# Shaping a nanobody against D-alanyl-D-alanine dipeptidase

Our target is D-alanyl-D-alanine dipeptidase from Actinomycetes.

Target sequence: MILLSDRRISAIALGDTGEPMIDLREIPELRIDSRLADPAGAYAHLREGVAHRLLDAQRVLPDGLRLLIVEAYRPLRLQTTYFEDYKAELRTVHPGWDDDRLHTEASKYVSPPDVAPHSTGGTVDLTLCTEQGLELDMGTEVNASPLASADACFTGSPRISATAREHRDLLSIVLSGVGLVNYPTEWWHWSYGDRYWALQTRSAQTRYGPVASV

Starting nanobody: QVQLVESGGGPVEAGGSLRLSCAASGRTFSPWAMAWFRQAPGKEREFLSVLSLTVGLVSIADSVKGRFTMSRDPAKITVYLQMNGLKPEDTAVYYCAAAYRPARSGAGNEEYYRDWGQGTQVTVSS

Every structure and binding outcome here is a computed prediction, and none has been measured in the lab.

## Around the target's Glu89

We begin with S52G/A103V, and predicted binding is weaker. In the binder, CDR2's Ser52 hydrogen-bonds to target Glu89, while CDR3's Ala103 only grazes target Asp85. Glycine removes that bonding hydroxyl, a plausible cost, but the variant has no reliable pose to inspect. The starting sequence remains our working design.

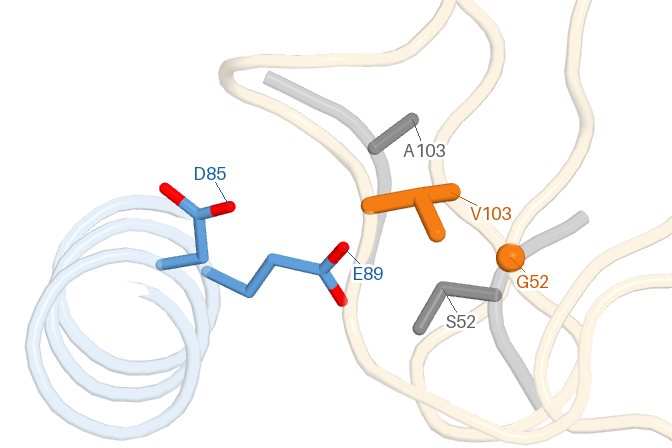
A103V and S52G near target Asp85 and Glu89, with old side chains gray, new ones orange and target residues blue. Here and below, any dashes link polar atoms that lie close in one sampled model; a bond that most other predictions lack is treated as absent in the text.

Under L57G/R104G, interaction with the target is predicted to be favoured. The binder gives up Leu57's contact with target Thr92 and Arg104's with target Thr81, but its backbone at 103 and 104 now hydrogen-bonds to target Glu89. Perhaps glycine lets CDR3 settle against the helix. We keep both mutations.

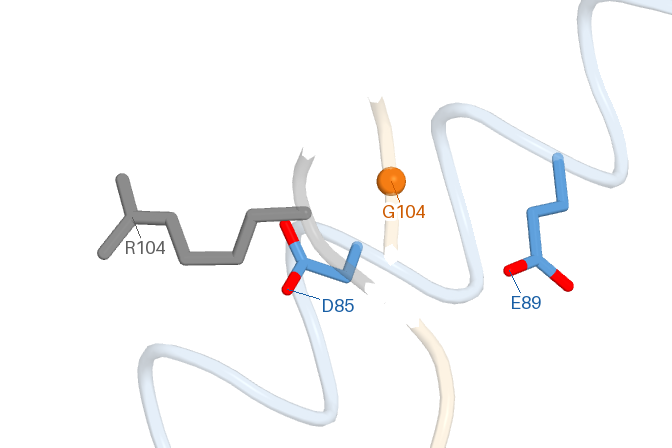
R104G near target Asp85 and Glu89, with the old binder laid onto the new pose.

In the next round, V55T renders the modelled binder stickier. CDR2's Val55 rests against target Tyr86, Glu89, Leu90 and Val93, and threonine retains only Tyr86 and Leu90. A similarly sized but more polar side chain may suit a spot so near a carboxylate. Thr55 joins the working design.

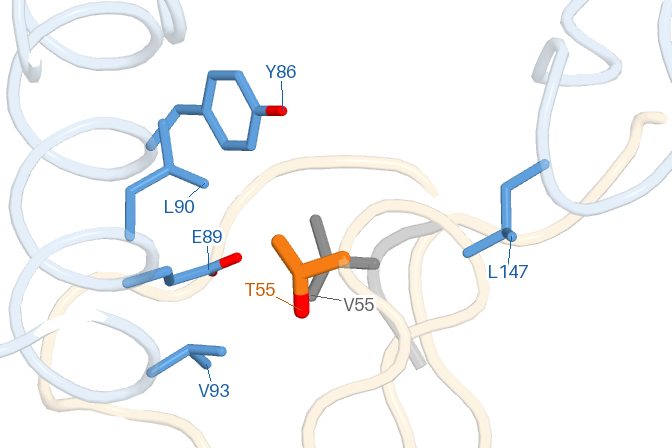
V55T among target Tyr86, Glu89, Leu90 and Val93.

## The target's Arg35 loop and helix tyrosines

Predicted binding after T54I/R101G/R114D is far weaker. In the working design, Thr54 lies against target Tyr86 and Tyr109, Arg101 forms a salt bridge with target Glu71, and Arg114 hydrogen-bonds to the target backbone at Ser34 and Arg35. Losing both arginines seems costly, though the variant's placement is too uncertain to confirm it.

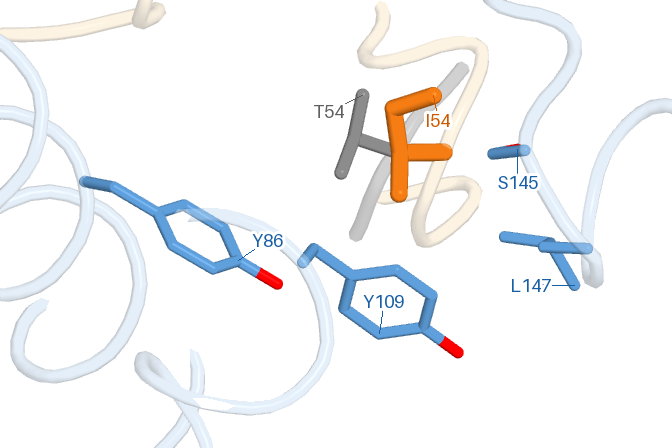
T54I near target Tyr86 and Tyr109, with the variant laid onto the earlier pose.

With F29L/P102K, we expect interaction to be strongly disfavoured. CDR1's Phe29 nestles among target Leu36, Val70 and Val142, and CDR3's Pro102 sits against target Tyr82, Asp85 and Tyr86. No dependable pose emerges, but leucine offers less surface, and a long, charged lysine may fit poorly where the compact ring sits.

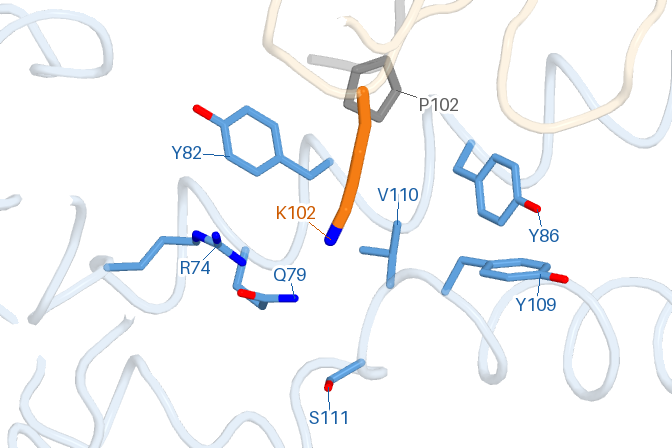
P102K near target Tyr82 and Tyr86, with the variant laid onto the earlier pose.

T55V/A103N makes the binder less sticky in the prediction. Valine regains its wider contacts, including target Val93, while binder position 103 loses its backbone bond to target Glu89. This agrees with the earlier preference for threonine, although asparagine may share the blame. More packing need not mean a better design.

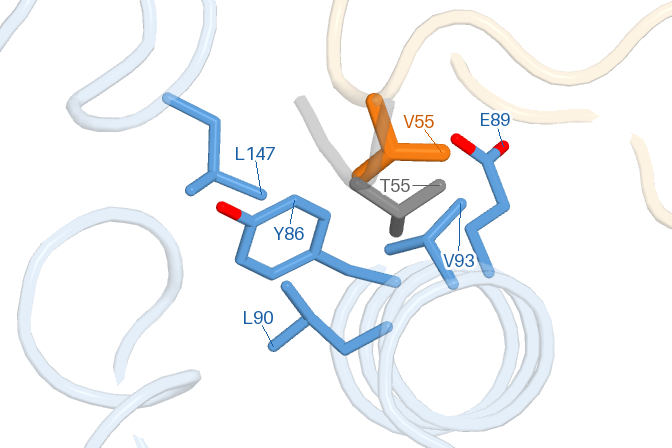
T55V among target Tyr86, Glu89, Leu90, Val93 and Leu147.

After L53H/G104E/R114G, computed binding is much weaker. All three original residues hydrogen-bond to the target: Leu53 to its Ser145, Gly104 to its Glu89 and Arg114 to its Arg35 loop. The variant cannot be placed with confidence, so repulsion between the new glutamate and the acidic helix is only one possible cause.

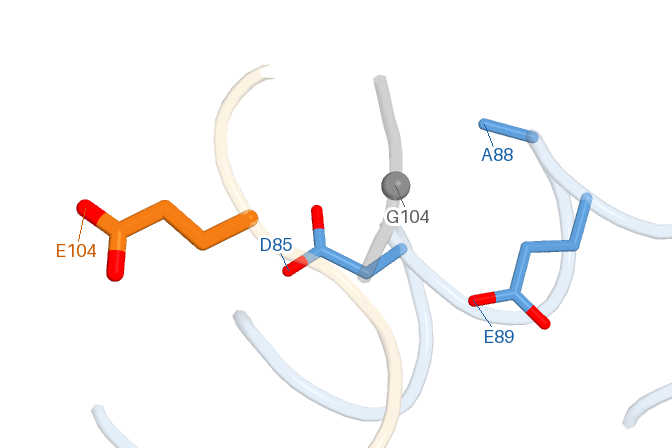
G104E near target Asp85, Ala88 and Glu89, with the variant laid onto the earlier pose.

Under F29Y/Y112F, the modelled interaction is disfavoured. Binder Tyr29 keeps most of phenylalanine's neighbours, trading target Asp33 for Asn143, and binder position 112 makes no lasting contact either way. The added hydroxyl may suit that largely greasy patch less well, but the binder also loses Ala103's bond to target Glu89.

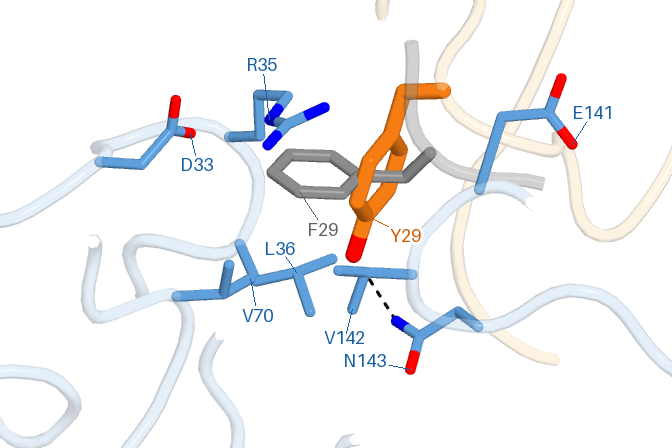
F29Y among target Asp33, Leu36, Val70, Val142 and Asn143.

## The target's Glu141 loop and the helix face

S30R/W32Y/T54P leaves the binder less sticky, by prediction. Its Arg30 gains a salt bridge with target Glu141, and its Tyr32 and Pro54 still meet target Tyr86. However, hydrogen bonds to target Val142, Ser145 and Tyr82 disappear, which may outweigh the new charge pair.

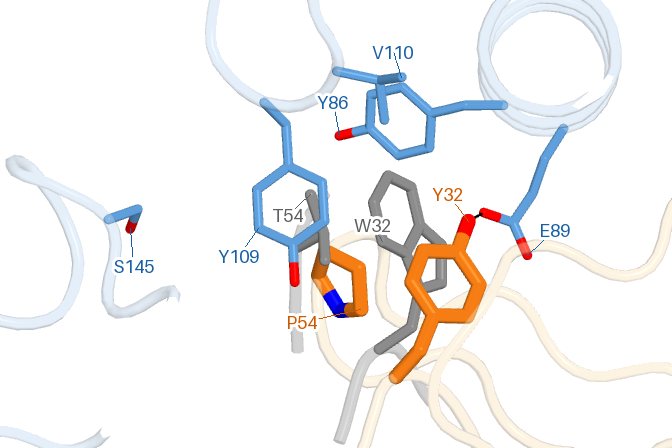
W32Y and T54P near target Tyr86, Glu89 and Tyr109.

Binding after R101G/G104A is predicted to be far weaker. Without Arg101, CDR3 loses its salt bridge to target Glu71 and its hydrogen bond to target Tyr82. The backbone bonds from binder positions 103 and 104 to target Glu89 go too, suggesting that even a methyl group may disturb this loop. Either mutation could be responsible.

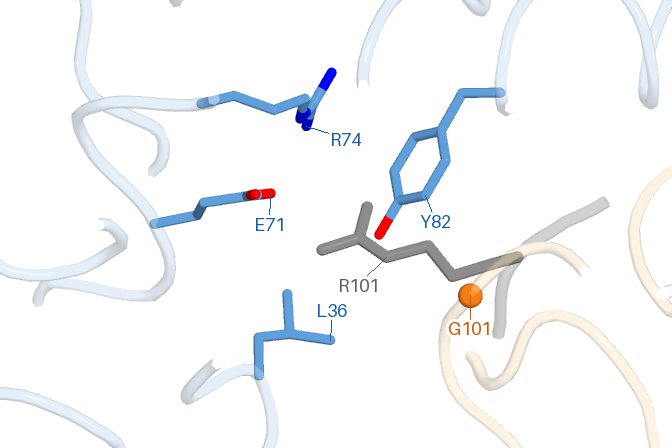
R101G near target Glu71, Arg74 and Tyr82.

With S30Y/L53Y/P102V, the computed interaction is heavily disfavoured. Binder Val102 preserves proline's helix contacts, but the two tyrosines merely brush the target, and the backbone bonds to its Val142 and Ser145 are gone. Binder Phe29 also leaves target Leu36 and Val70. Possibly the bulky rings displace the loops.

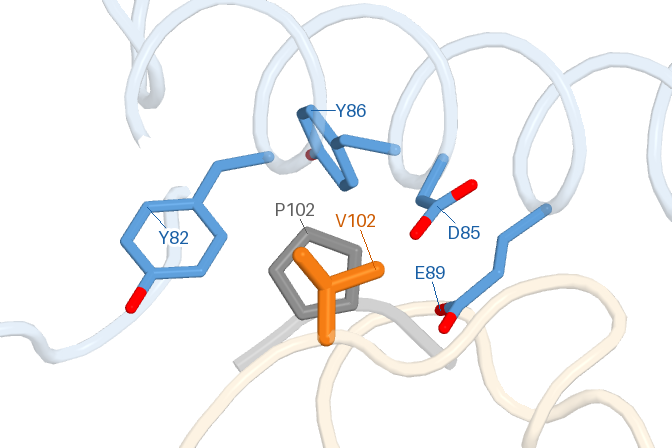
P102V against target Tyr82, Asp85, Tyr86 and Glu89.

In this round, T54I/A103V renders the modelled binder stickier. The pose shifts: binder Ile54 keeps target Tyr109 but leaves Tyr86, and binder Val103 retains the backbone bond to target Glu89. The binder's Ser30, Ser52 and Arg101 gain polar links to target Glu141, Glu89 and Asp85, respectively, which may explain the benefit. We carry both mutations forward. Notice that each has already appeared in a losing combination.

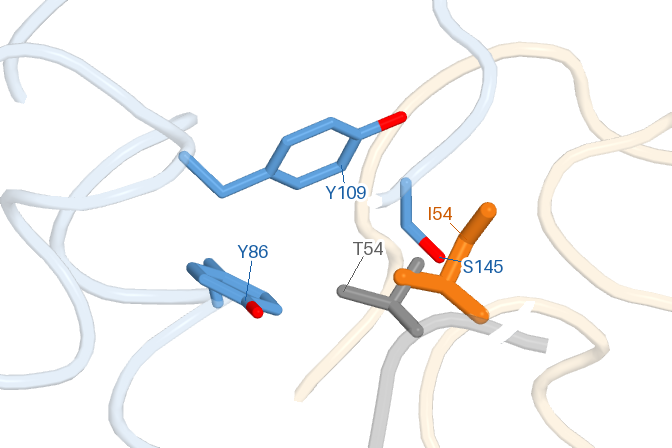
T54I near target Tyr86, Tyr109 and Ser145.

## Along the target helix, from Asp85 to Val93

Expected binding after G57L/G106A/A107R is weaker. Binder Leu57 reaches target Glu89, Thr92 and Val93, while CDR3's new Ala106 and Arg107 find no stable partner. Elsewhere, binder Ser30 loses its hydrogen bonds to target Glu141. The contacts don't tell us which mutation causes that.

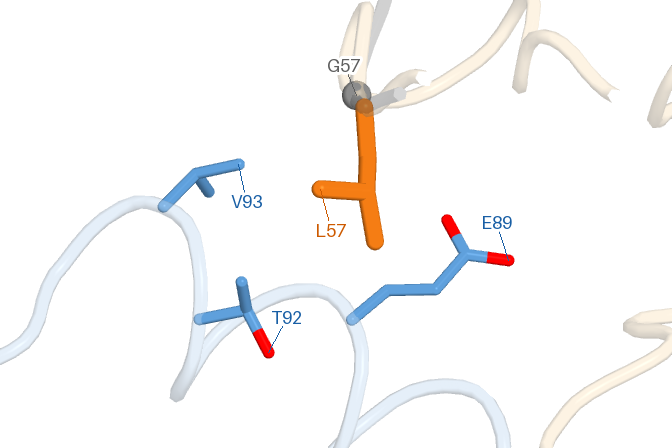
G57L beside target Glu89, Thr92 and Val93.

Under P31L/G57L/S105Y, interaction is predicted to be favoured. Where CDR3's Ser105 hardly meets the helix, tyrosine lies against target Ala88, hydrogen-bonds to target Arg91 and bonds through its backbone to target Asp85. A ring with a polar tip seems well matched to that mixed surface. Binder Leu57 adds contact with target Glu89 and Thr92, while binder Leu31 has no persistent partner. We cannot divide the credit, and all three enter the working design.

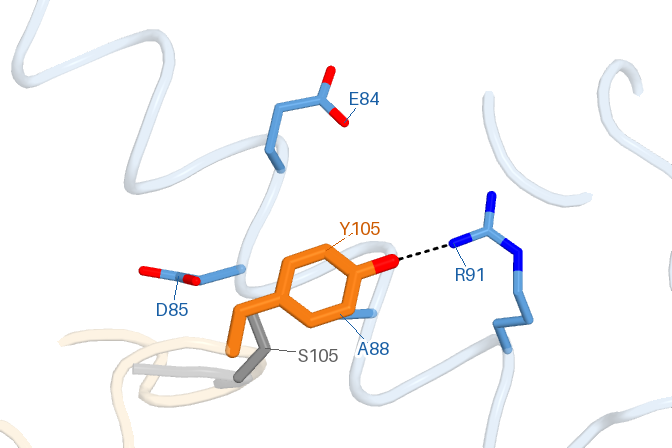
S105Y near target Asp85, Ala88 and Arg91.

S52I/V103L makes the binder much less sticky in the prediction. Both original residues hydrogen-bond to target Glu89. Isoleucine lacks serine's hydroxyl and leucine reaches farther than valine, so lost bonding and crowding are both plausible, with no trustworthy pose to decide between them.

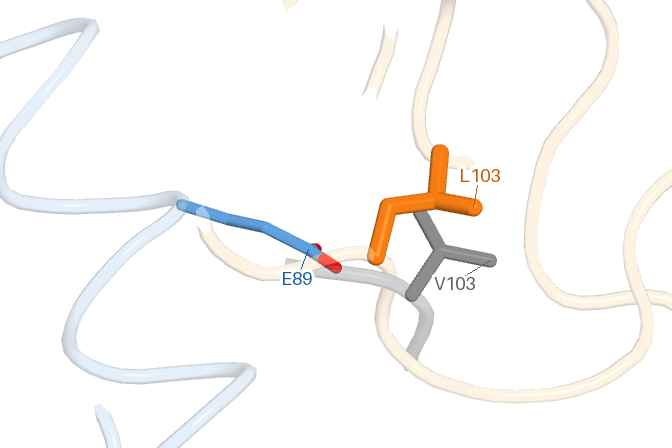
V103L beside target Glu89.

After L57K/P102M, predicted binding is far weaker. Binder Leu57 and Pro102 both lean on the target helix, around Thr92 and Tyr82 respectively. The variant's pose is uncertain, but long, flexible replacements may fit less snugly, and CDR3 may miss proline's rigidity.

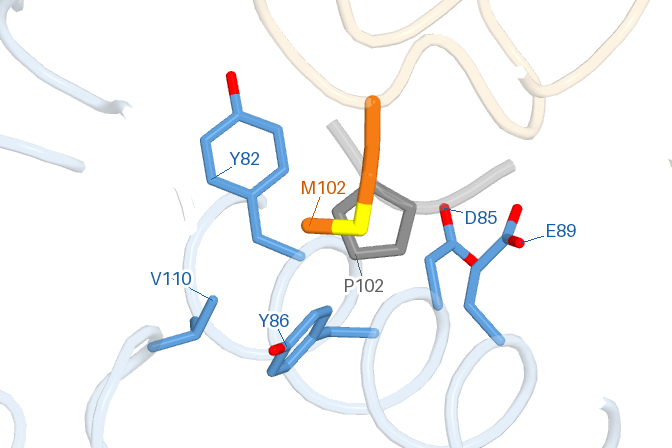
P102M near target Tyr82, Asp85 and Tyr86.

## Binder position 114 and the target loops

With L57I/R114Y, we expect interaction to be strongly disfavoured. Binder Ile57 still meets target Thr92. Binder Tyr114 still rests on target Arg35 and Leu36, but lacks arginine's hydrogen bonds to that loop's backbone, suggesting that packing alone is insufficient. The salt bridge from binder Arg101 to target Asp85 also gives way to one with Glu71.

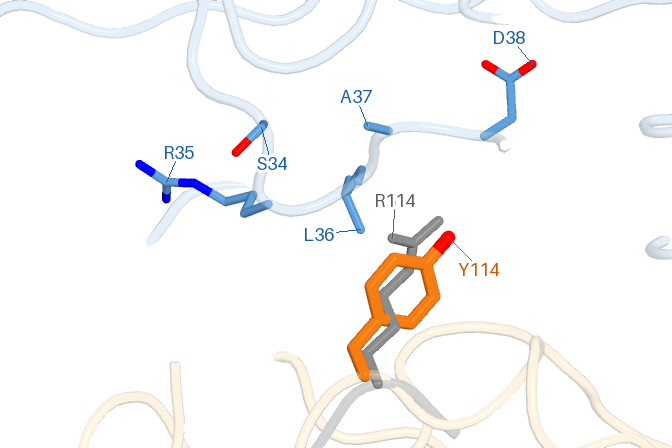
R114Y beside target Arg35, Leu36 and Ala37.

S30K/R114K renders the modelled binder far less sticky. Its Lys30 gains a salt bridge with target Glu71 but loses the backbone bond to target Glu141, and its Lys114 has no steady hold on the target. Positive charge alone apparently cannot replace arginine's broad array of hydrogen-bond donors, though both mutations may contribute.

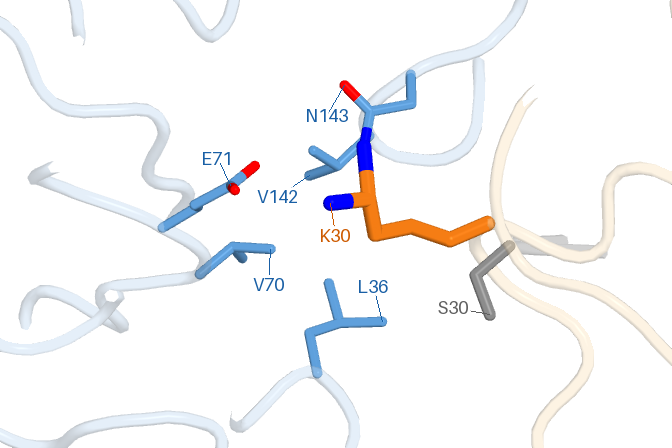
S30K near target Leu36, Glu71 and Asn143, with the old binder laid onto the new pose.

## The whole interface

Our best design is the one reached with P31L/G57L/S105Y. Relative to the start it carries P31L/T54I/V55T/A103V/R104G/S105Y, with Leu57 restored. Its predicted binding is far better than the starting nanobody's, and its interface is modelled with confidence.

Final sequence: QVQLVESGGGPVEAGGSLRLSCAASGRTFSLWAMAWFRQAPGKEREFLSVLSLITGLVSIADSVKGRFTMSRDPAKITVYLQMNGLKPEDTAVYYCAAAYRPVGYGAGNEEYYRDWGQGTQVTVSS

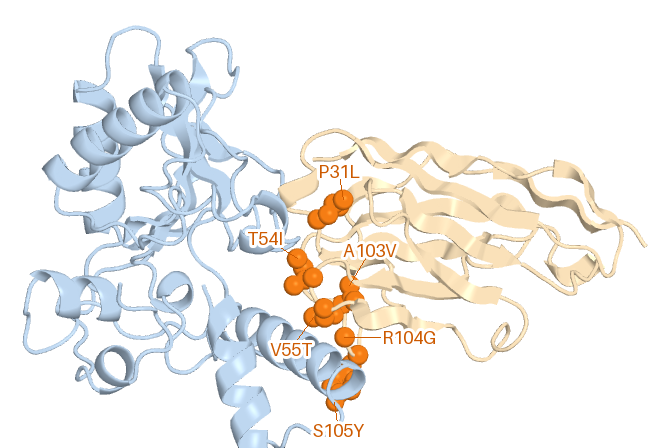
The final complex, with the target pale blue, the binder pale orange and side chains that differ from the start as orange spheres.

So what does this target want? The predictions favour a binder that surrounds target Glu89 with hydrogen bonds, from the binder's Trp32, Ser52 and Thr55 and its backbone at Val103 and Gly104. That means small hydroxyl side chains at 52 and 55 and glycine at 104, though only threonine at 55 is tested alone. Along the same helix, they favour a binder with compact Pro102, aromatic Tyr105 and a positive Arg101 to pair with target Asp85.

At the target's loops, the favoured binder sets Phe29's ring and a small Ser30 against the stretch beginning at target Glu141, and uses Arg114 to grip the target backbone from Arg35 to Ala37. Every combination that replaces binder Phe29, Ser30, Ser52, Arg101, Pro102, Gly104 or Arg114 fares worse, although none isolates the cause. The predictions therefore argue against enlarging binder positions 30 or 104, removing the hydroxyl at 52, or trading away that phenylalanine, that proline or either arginine.